# Shaping a minibinder for a WXG100 protein

Our target is a protein from Amycolatopsis, or possibly one domain of it, belonging to the WXG100 family of type VII secretion substrates. The site runs along its helices and takes in a connecting loop, mixing hydrophobic and charged side chains.

The target sequence: MTRRELEFGFAGLVLDRMGSITGELGELLAELETDVEPGLAGWTGAAREEYARAKREWARAAERMPGSLARARAAVEELETSSRA

We start from an 82-residue minibinder with two helices: MSKKKKKKKAAIKKLRKLFRRLLDLLNQFNWDFDEFGKHRGGFPDIFDPIYRDIRKAFETTKFSEEFIEALEKNLEEEEEEE

Predicted complex (target, then binder):
Amino acid sequence: MTRRELEFGFAGLVLDRMGSITGELGELLAELETDVEPGLAGWTGAAREEYARAKREWARAAERMPGSLARARAAVEELETSSRA
Amino acid sequence: MSKKKKKKKAAIKKLRKLFRRLLDLLNQFNWDFDEFGKHRGGFPDIFDPIYRDIRKAFETTKFSEEFIEALEKNLEEEEEEE
């Protein structure tokens, strides 16, 4: 196996891990809404505000990550094709 | 102990578990990324956008030990005020 082939193998592994993170974040947001937030009704104060801020950041990432992942996969494929030519 | 308080306690416990799972996943990813790729002719510009998104999503999770401690103290104070 050449060094270049090893590098593309690593890229695939990292893409798979990023895909897993993307899925886990989506599952977390769903669990927060179904299993956590009903039990926290009426919760206020600094900890509640920190939770709300964190949730907004996770939701933004969950919306952006699939597109970023797709672009990364396409870029790796394009690079692999160029290295063979 | 009221049903409302039991639900709140269970919700905080679930939240802590979810934060821990996310933090563990981020730590595993950082370890794999450092060990296998970024220093051996890897693909820095290809991964930067998604890596940035992942890091931003988990930076508040790394901050979460202070946040979890605040949640635990908040719950203890509510129990004492009963």
């Amino acid at each position: 196996m050449t060094r270049r082939e090893l590098e593309f193998g690593f890229a695939g592994l990292v893409l798979d891990r990023m895909g897993s993170i993307t899925g886990e974040l989506g599952e977390l947001l769903a669990e927060l809404e179904t299993d956590v937030e009903p039990g926290l009704a009426g919760w206020t104060g600094a900890a509640r505000e920190e939770y709300a801020r964190a949730k907004r950041e996770w939701a933004r990432a969950a919306e952006r990550m699939p597109g970023s992942l797709a672009r990364a996969r396409a870029a790796v494929e394009e690079l692999e094709t160029s290295s063979r030519a | 102990m009221s049903k409302k308080k039991k639900k709140k306690k269970a919700a905080i416990k679930k939240l802590r578990k979810l934060f821990r799972r996310l933090l563990d996943l981020l730590n595993q990813f950082n370890w794999d990324f450092d060990e296998f790729g970024k220093h051996r002719g890897g693909f820095p510009d290809i991964f930067d956008p998604i890596y940035r998104d992942i890091r931003k999503a988990f930076e508040t999770t790394k901050f979460s030990e202070e946040f979890i401690e605040a949640l635990e103290k908040n719950l203890e104070e509510e129990e004492e005020e009963e």

Every structure and every change in binding here is computed, and none is measured. We compare each variant with the incumbent, the best design so far. Substituted residues always belong to the binder.

## Glutamate in place of Lys14, phenylalanine in place of Leu18, tyrosine in place of Phe33

This variant is predicted to bind worse, and its placement on the target is uncertain. All these positions lie in the first helix. Lys14 had formed salt bridges with target Glu31 and Asp35, Leu18 had rested on target Leu28, Glu31 and Leu32, and Phe33 on target Val14. Glutamate could be repelled by those acids, but we cannot separate the substitutions.

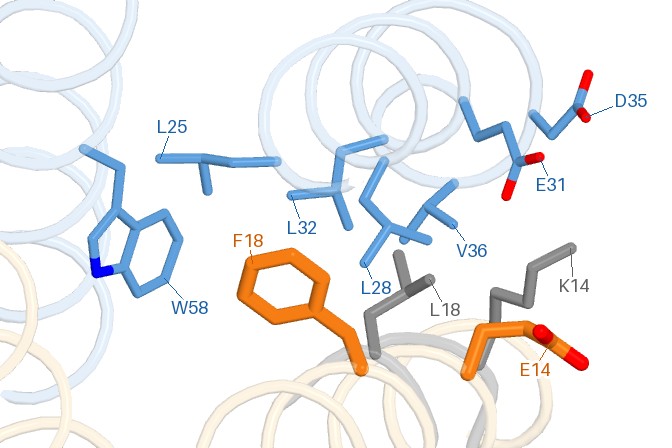
Phenylalanine in place of Leu18 and glutamate in place of Lys14 near target Leu28, Glu31, Leu32 and Asp35, with old side chains gray, new ones orange and target residues blue. Throughout, dashed lines are the polar contacts of just the one model drawn; the text goes by what most predictions agree on, which may be fewer bonds.

## Glutamate in place of Asp53

Predicted binding stays about the same. In the second helix, the longer acid keeps the hydrogen bond to target Ser68 but loses the salt bridge to target Arg64, suggesting that this bridge is dispensable. We keep the starting design.

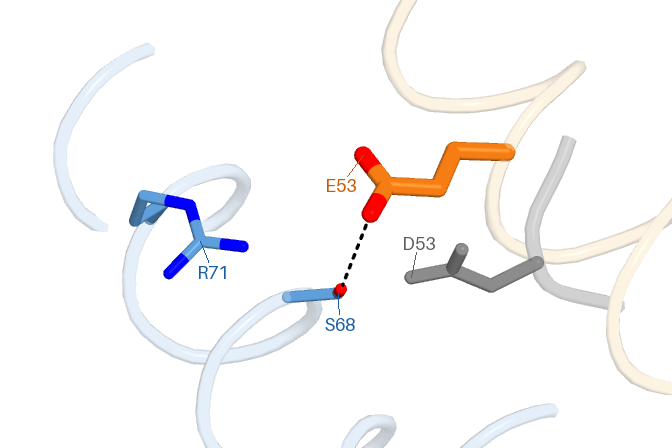
Glutamate in place of Asp53 near target Ser68 and Arg71, with the old binder overlaid on the new pose.

## Isoleucine in place of Leu15, methionine in place of Leu25, lysine in place of Pro49

The result is predicted to bind worse, with no reliable docking arrangement. In the first helix, Leu15 had touched target Val36 and Tyr51, and Leu25 target Glu24. Pro49, in the second, had no stable partner. Isoleucine branches nearer the backbone and may fit less well, though the cause remains open.

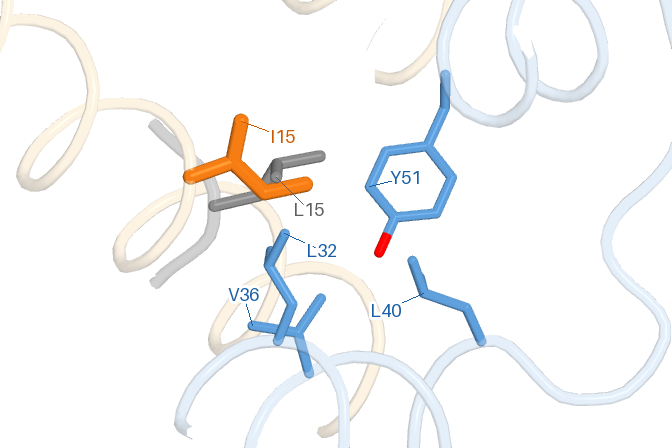
Isoleucine in place of Leu15 near target Val36, Leu40 and Tyr51, with the variant overlaid on the earlier pose.

## Lysine in place of Leu22, asparagine in place of Asp53, glutamate in place of Asn74

This combination is predicted to bind better and becomes the incumbent. Lys22 keeps leucine's contacts with target Leu28 and Trp58 and adds target Leu25, presumably using its long hydrocarbon stem. Asn53 retains the hydrogen bond to target Ser68 and gives up the salt bridge.

Late in the second helix, Asn74 had only grazed target Trp43. Glu74 hydrogen-bonds to it and to the backbone of target Ala46 and Ala47. A carboxylate suits such donors, but the credit belongs to the whole set.

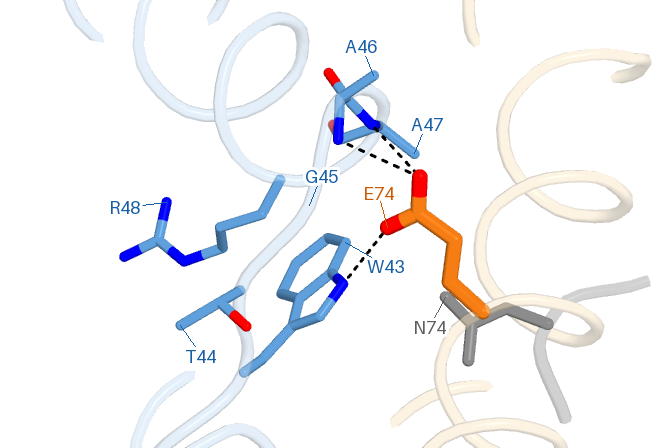
Glutamate in place of Asn74 near target Trp43, Gly45, Ala46 and Ala47, with the old binder overlaid on the new pose.

## Isoleucine in place of Ala11, tryptophan in place of Phe29, alanine in place of Phe33

These first-helix substitutions are together predicted to bind worse. Ile11 stays on target Gly39, trading target Leu40 for Val36 and Trp43. Trp29 touches target Met18 and Ile21, as phenylalanine did, while Ala33 loses a faint contact with that methionine. Added bulk may disturb the fit, but no single culprit emerges.

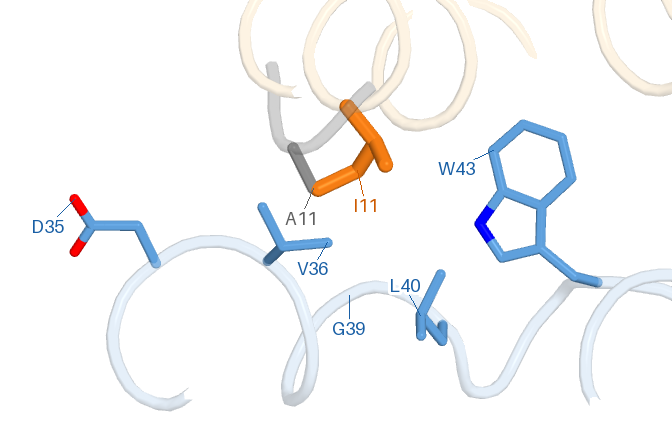
Isoleucine in place of Ala11 near target Val36, Gly39, Leu40 and Trp43.

## Tyrosine in place of Phe63, lysine in place of Glu81

We carry both forward, because the variant is predicted to bind better. Neither second-helix position touches the target consistently, before or after. Binder Phe67 shifts from target Ala47 to Ala54, but the contacts do not explain the gain.

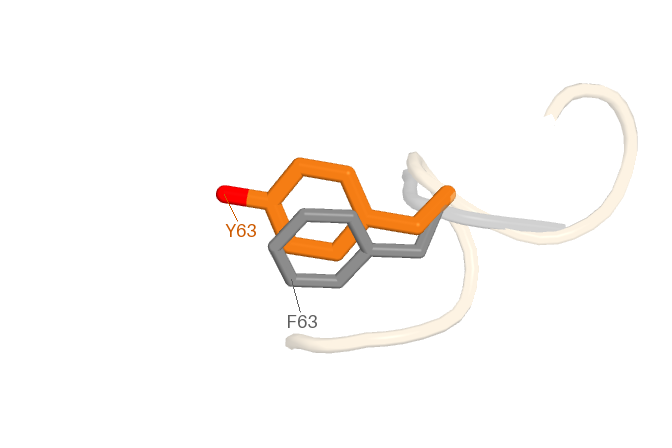
Tyrosine in place of Phe63, with no target residue close enough to show.

## Tyrosine in place of Leu18, lysine in place of Phe47

The pair is predicted to bind far worse. Tyr18 gains a hydrogen bond to target Asp35 and contact with target Val36, but leaves target Trp58. Phe47, in the second helix, had covered target Ala11, Val14, Leu15 and Ala72, whereas lysine finds no lasting partner. Abandoning that hydrophobic patch is a plausible cost, although tyrosine may contribute.

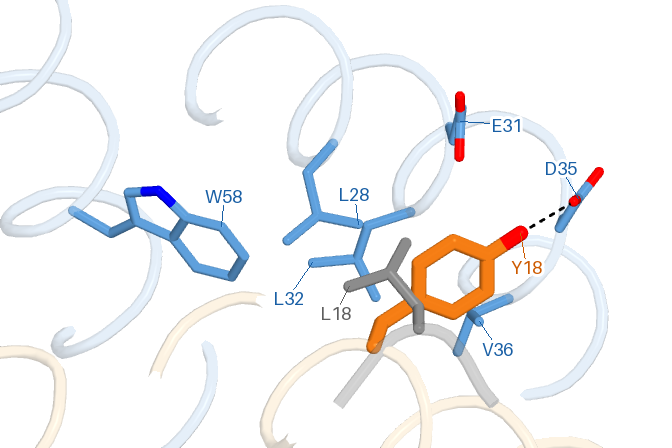
Tyrosine in place of Leu18 near target Leu28, Leu32, Asp35 and Trp58.

## Phenylalanine in place of Leu25, phenylalanine in place of Ile50

With both rings, the design is predicted to bind far worse. Binder Phe25 trades target Leu25 for Ser20. In the second helix, Ile50 had nestled among target Met18, Met65, Ser68 and Leu69; phenylalanine exchanges Leu69 for Ile21. Binder Ile54 also loses target Met18 and Thr22, so either ring may be displacing its neighbors.

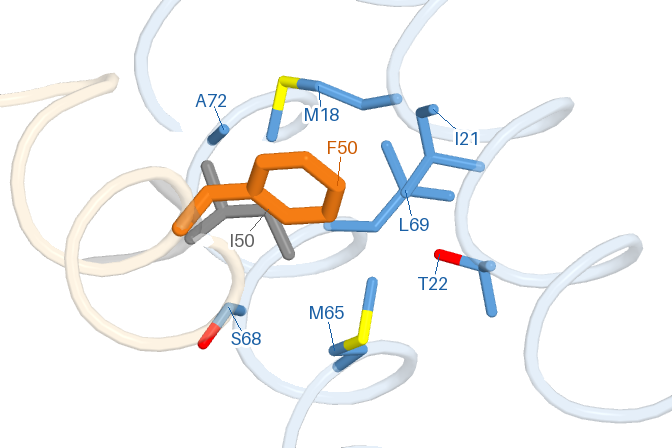
Phenylalanine in place of Ile50 near target Met18, Ile21, Met65, Ser68 and Leu69.

## Asparagine in place of Leu71

This substitution alone is predicted to make binding far worse. Both side chains touch target Trp43 from the second helix, but a polar amide is probably a poor replacement for leucine against that ring. Further away, binder Asn53 loses its hydrogen bond to target Ser68.

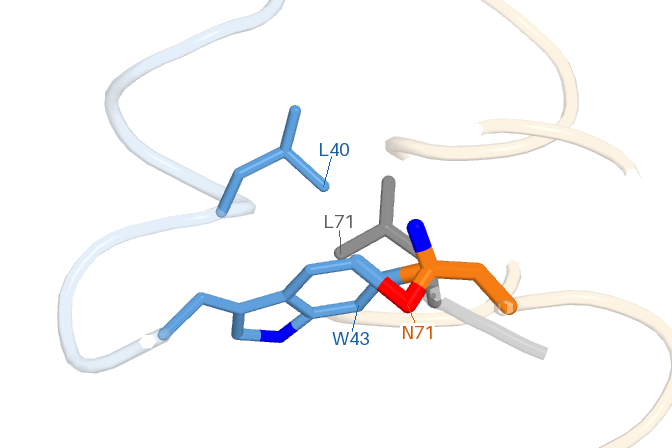
Asparagine in place of Leu71 near target Leu40 and Trp43.

## Histidine in place of Ile50, methionine in place of Ala57

Here the model expects worse binding. His50 hydrogen-bonds to target Ser68 and the backbone of target Met65, but loses target Leu69. Further along the helix, Met57 presses on target Leu25, Trp58, Ala61 and Met65, which alanine only brushed. The new contacts may not repay the cost of burying a polar ring or accommodating extra bulk.

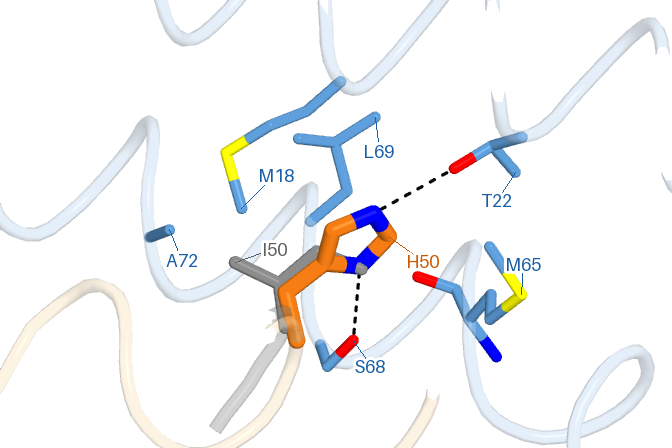
Histidine in place of Ile50 near target Met18, Met65, Ser68 and Leu69.

## Tryptophan in place of Phe58

The variant is predicted to bind far worse. Phe58 had reached from the second helix to target Ile21 and Leu25, and tryptophan holds no consistent target contact. Binder Ile54 also leaves target Met18. The larger ring apparently cannot settle where phenylalanine did.

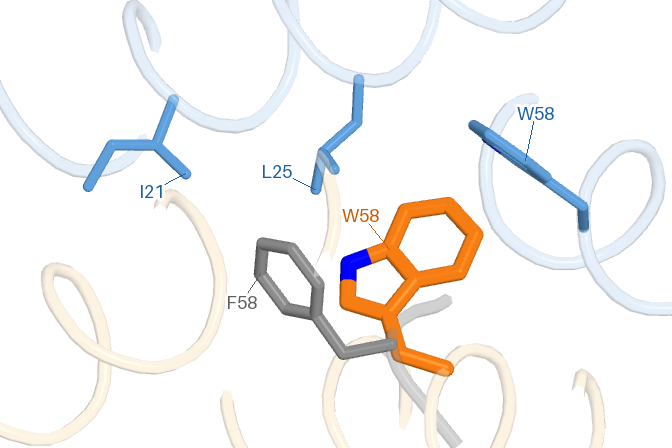
Tryptophan in place of Phe58 near target Ile21, Leu25 and Trp58.

## Isoleucine in place of Leu18, tyrosine in place of Pro49

Predicted binding is worse for this pair. Ile18 keeps leucine's partners, target Leu28, Glu31, Leu32 and Trp58. Tyr49 lies against target Arg71 and Ala72, where proline had just skimmed target Ser68. Elsewhere, binder Arg21 loses its salt bridge to target Glu31, but the local contacts offer no clear explanation.

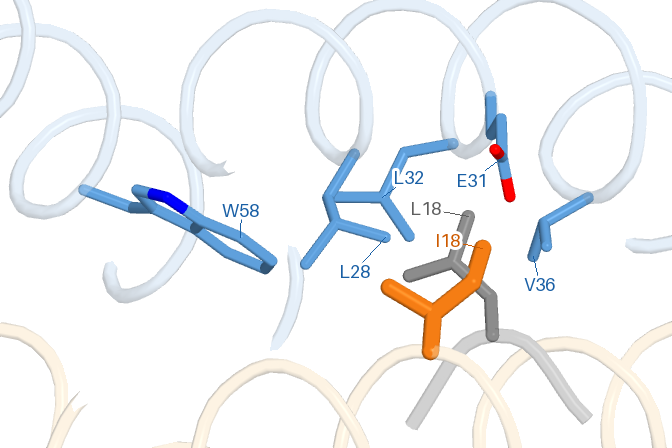
Isoleucine in place of Leu18 near target Leu28, Glu31, Leu32 and Trp58.

## Glutamine in place of Phe58, leucine in place of Phe67

Without these second-helix rings, the design is predicted to bind far worse. Gln58 loses target Ile21 and Leu25, while Leu67 keeps target Glu50 and Tyr51 but loses Ala54. Tryptophan lost the same patch at position 58, suggesting that both shape and hydrophobicity matter there, though Leu67 may share the blame.

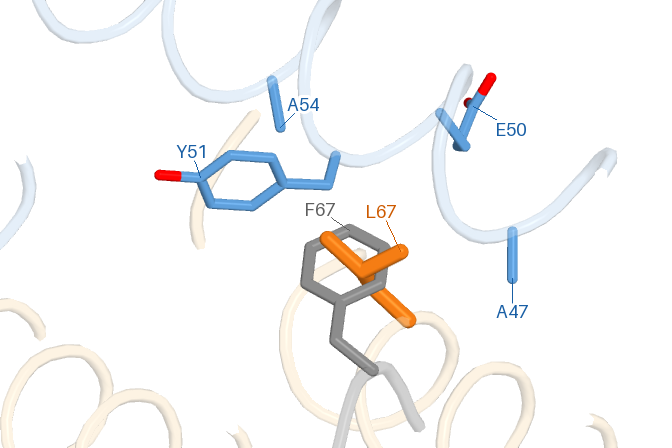
Leucine in place of Phe67 near target Glu50, Tyr51 and Ala54.

## Leucine in place of Ile50, methionine in place of Phe67

Even this conservative pair is predicted to bind worse. Leu50 keeps target Met18 and Ser68 but releases Met65 and Leu69, and Met67 loses target Tyr51. Every replacement for Ile50 has lost target Leu69, hinting that isoleucine's shape suits this pocket, although each came with another substitution.

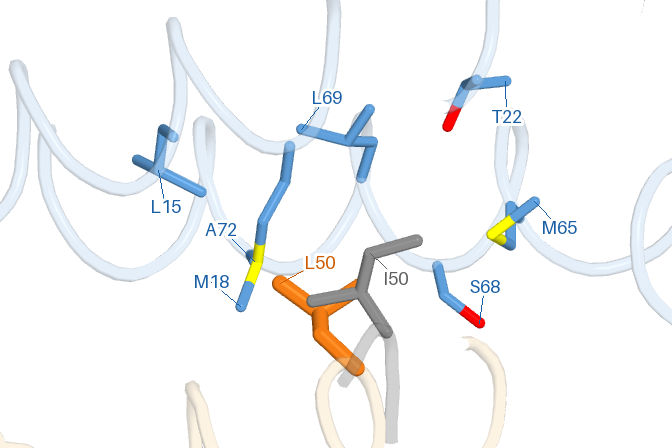
Leucine in place of Ile50 near target Met18, Met65, Ser68 and Leu69.

## Arginine in place of Glu66

This charge reversal is predicted to bind better, giving us a new incumbent. Neither side chain makes steady contact with the target from this second-helix position, but neighboring binder Phe67 gains target Trp43. The effect may be indirect, perhaps through the target's net negative charge.

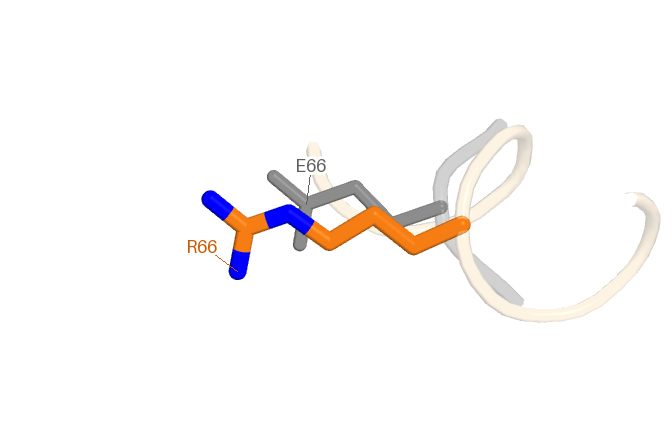
Arginine in place of Glu66, with no target residue close enough to show.

## Tryptophan in place of Phe29

On its own, this substitution is predicted to bind far worse, so the incumbent stays. Trp29 keeps target Ile21 and adds target Met18, but binder Tyr51 loses that methionine and binder Phe67 loses target Trp43. The bigger ring may unsettle the surrounding packing, which would also fit its earlier appearance alongside Ile11 and Ala33.

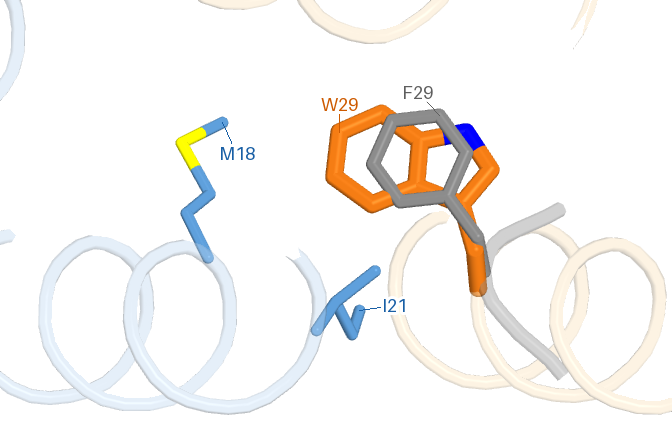
Tryptophan in place of Phe29 near target Met18 and Ile21.

## What this target asks of a binder

The best design carries Lys22, Asn53, Tyr63, Arg66, Glu74 and Lys81. It is predicted to bind far better than the start, with a confidently modelled interface, although Glu74 is no longer among its steady contacts.

Its sequence: MSKKKKKKKAAIKKLRKLFRRKLDLLNQFNWDFDEFGKHRGGFPDIFDPIYRNIRKAFETTKYSERFIEALEKELEEEEEKE

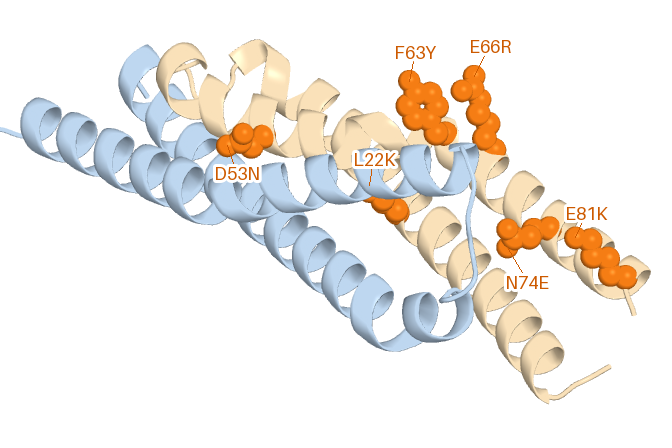
The final complex, with the target pale blue, the binder pale orange and side chains that differ from the start as orange spheres.

The predictions favor hydrophobic side chains of well-matched size. The clearest cases are binder Phe29 on target Ile21, Phe58 on target Ile21 and Leu25, and Leu71 on target Leu40 and Trp43. Combined substitutions give less direct support for binder Leu18 by target Leu32 and Trp58, Phe47 on target Val14 and Leu15, Ile50 among target Met18, Met65 and Leu69, and Phe67 by target Tyr51. Binder Phe36, Phe43, Ile46 and Ile54 extend this surface but are untested.

Among polar positions, the models accommodate lysine at binder position 22 and a hydrogen-bond partner for target Ser68 at 53, and favor arginine at 66. They argue against tryptophan at 29 or 58, asparagine at 71 and, more tentatively, polar replacements at 47, 50 and 58. Extra contacts repeatedly accompany worse predicted binding, so a new one is worth judging by what the rest of the interface gives up.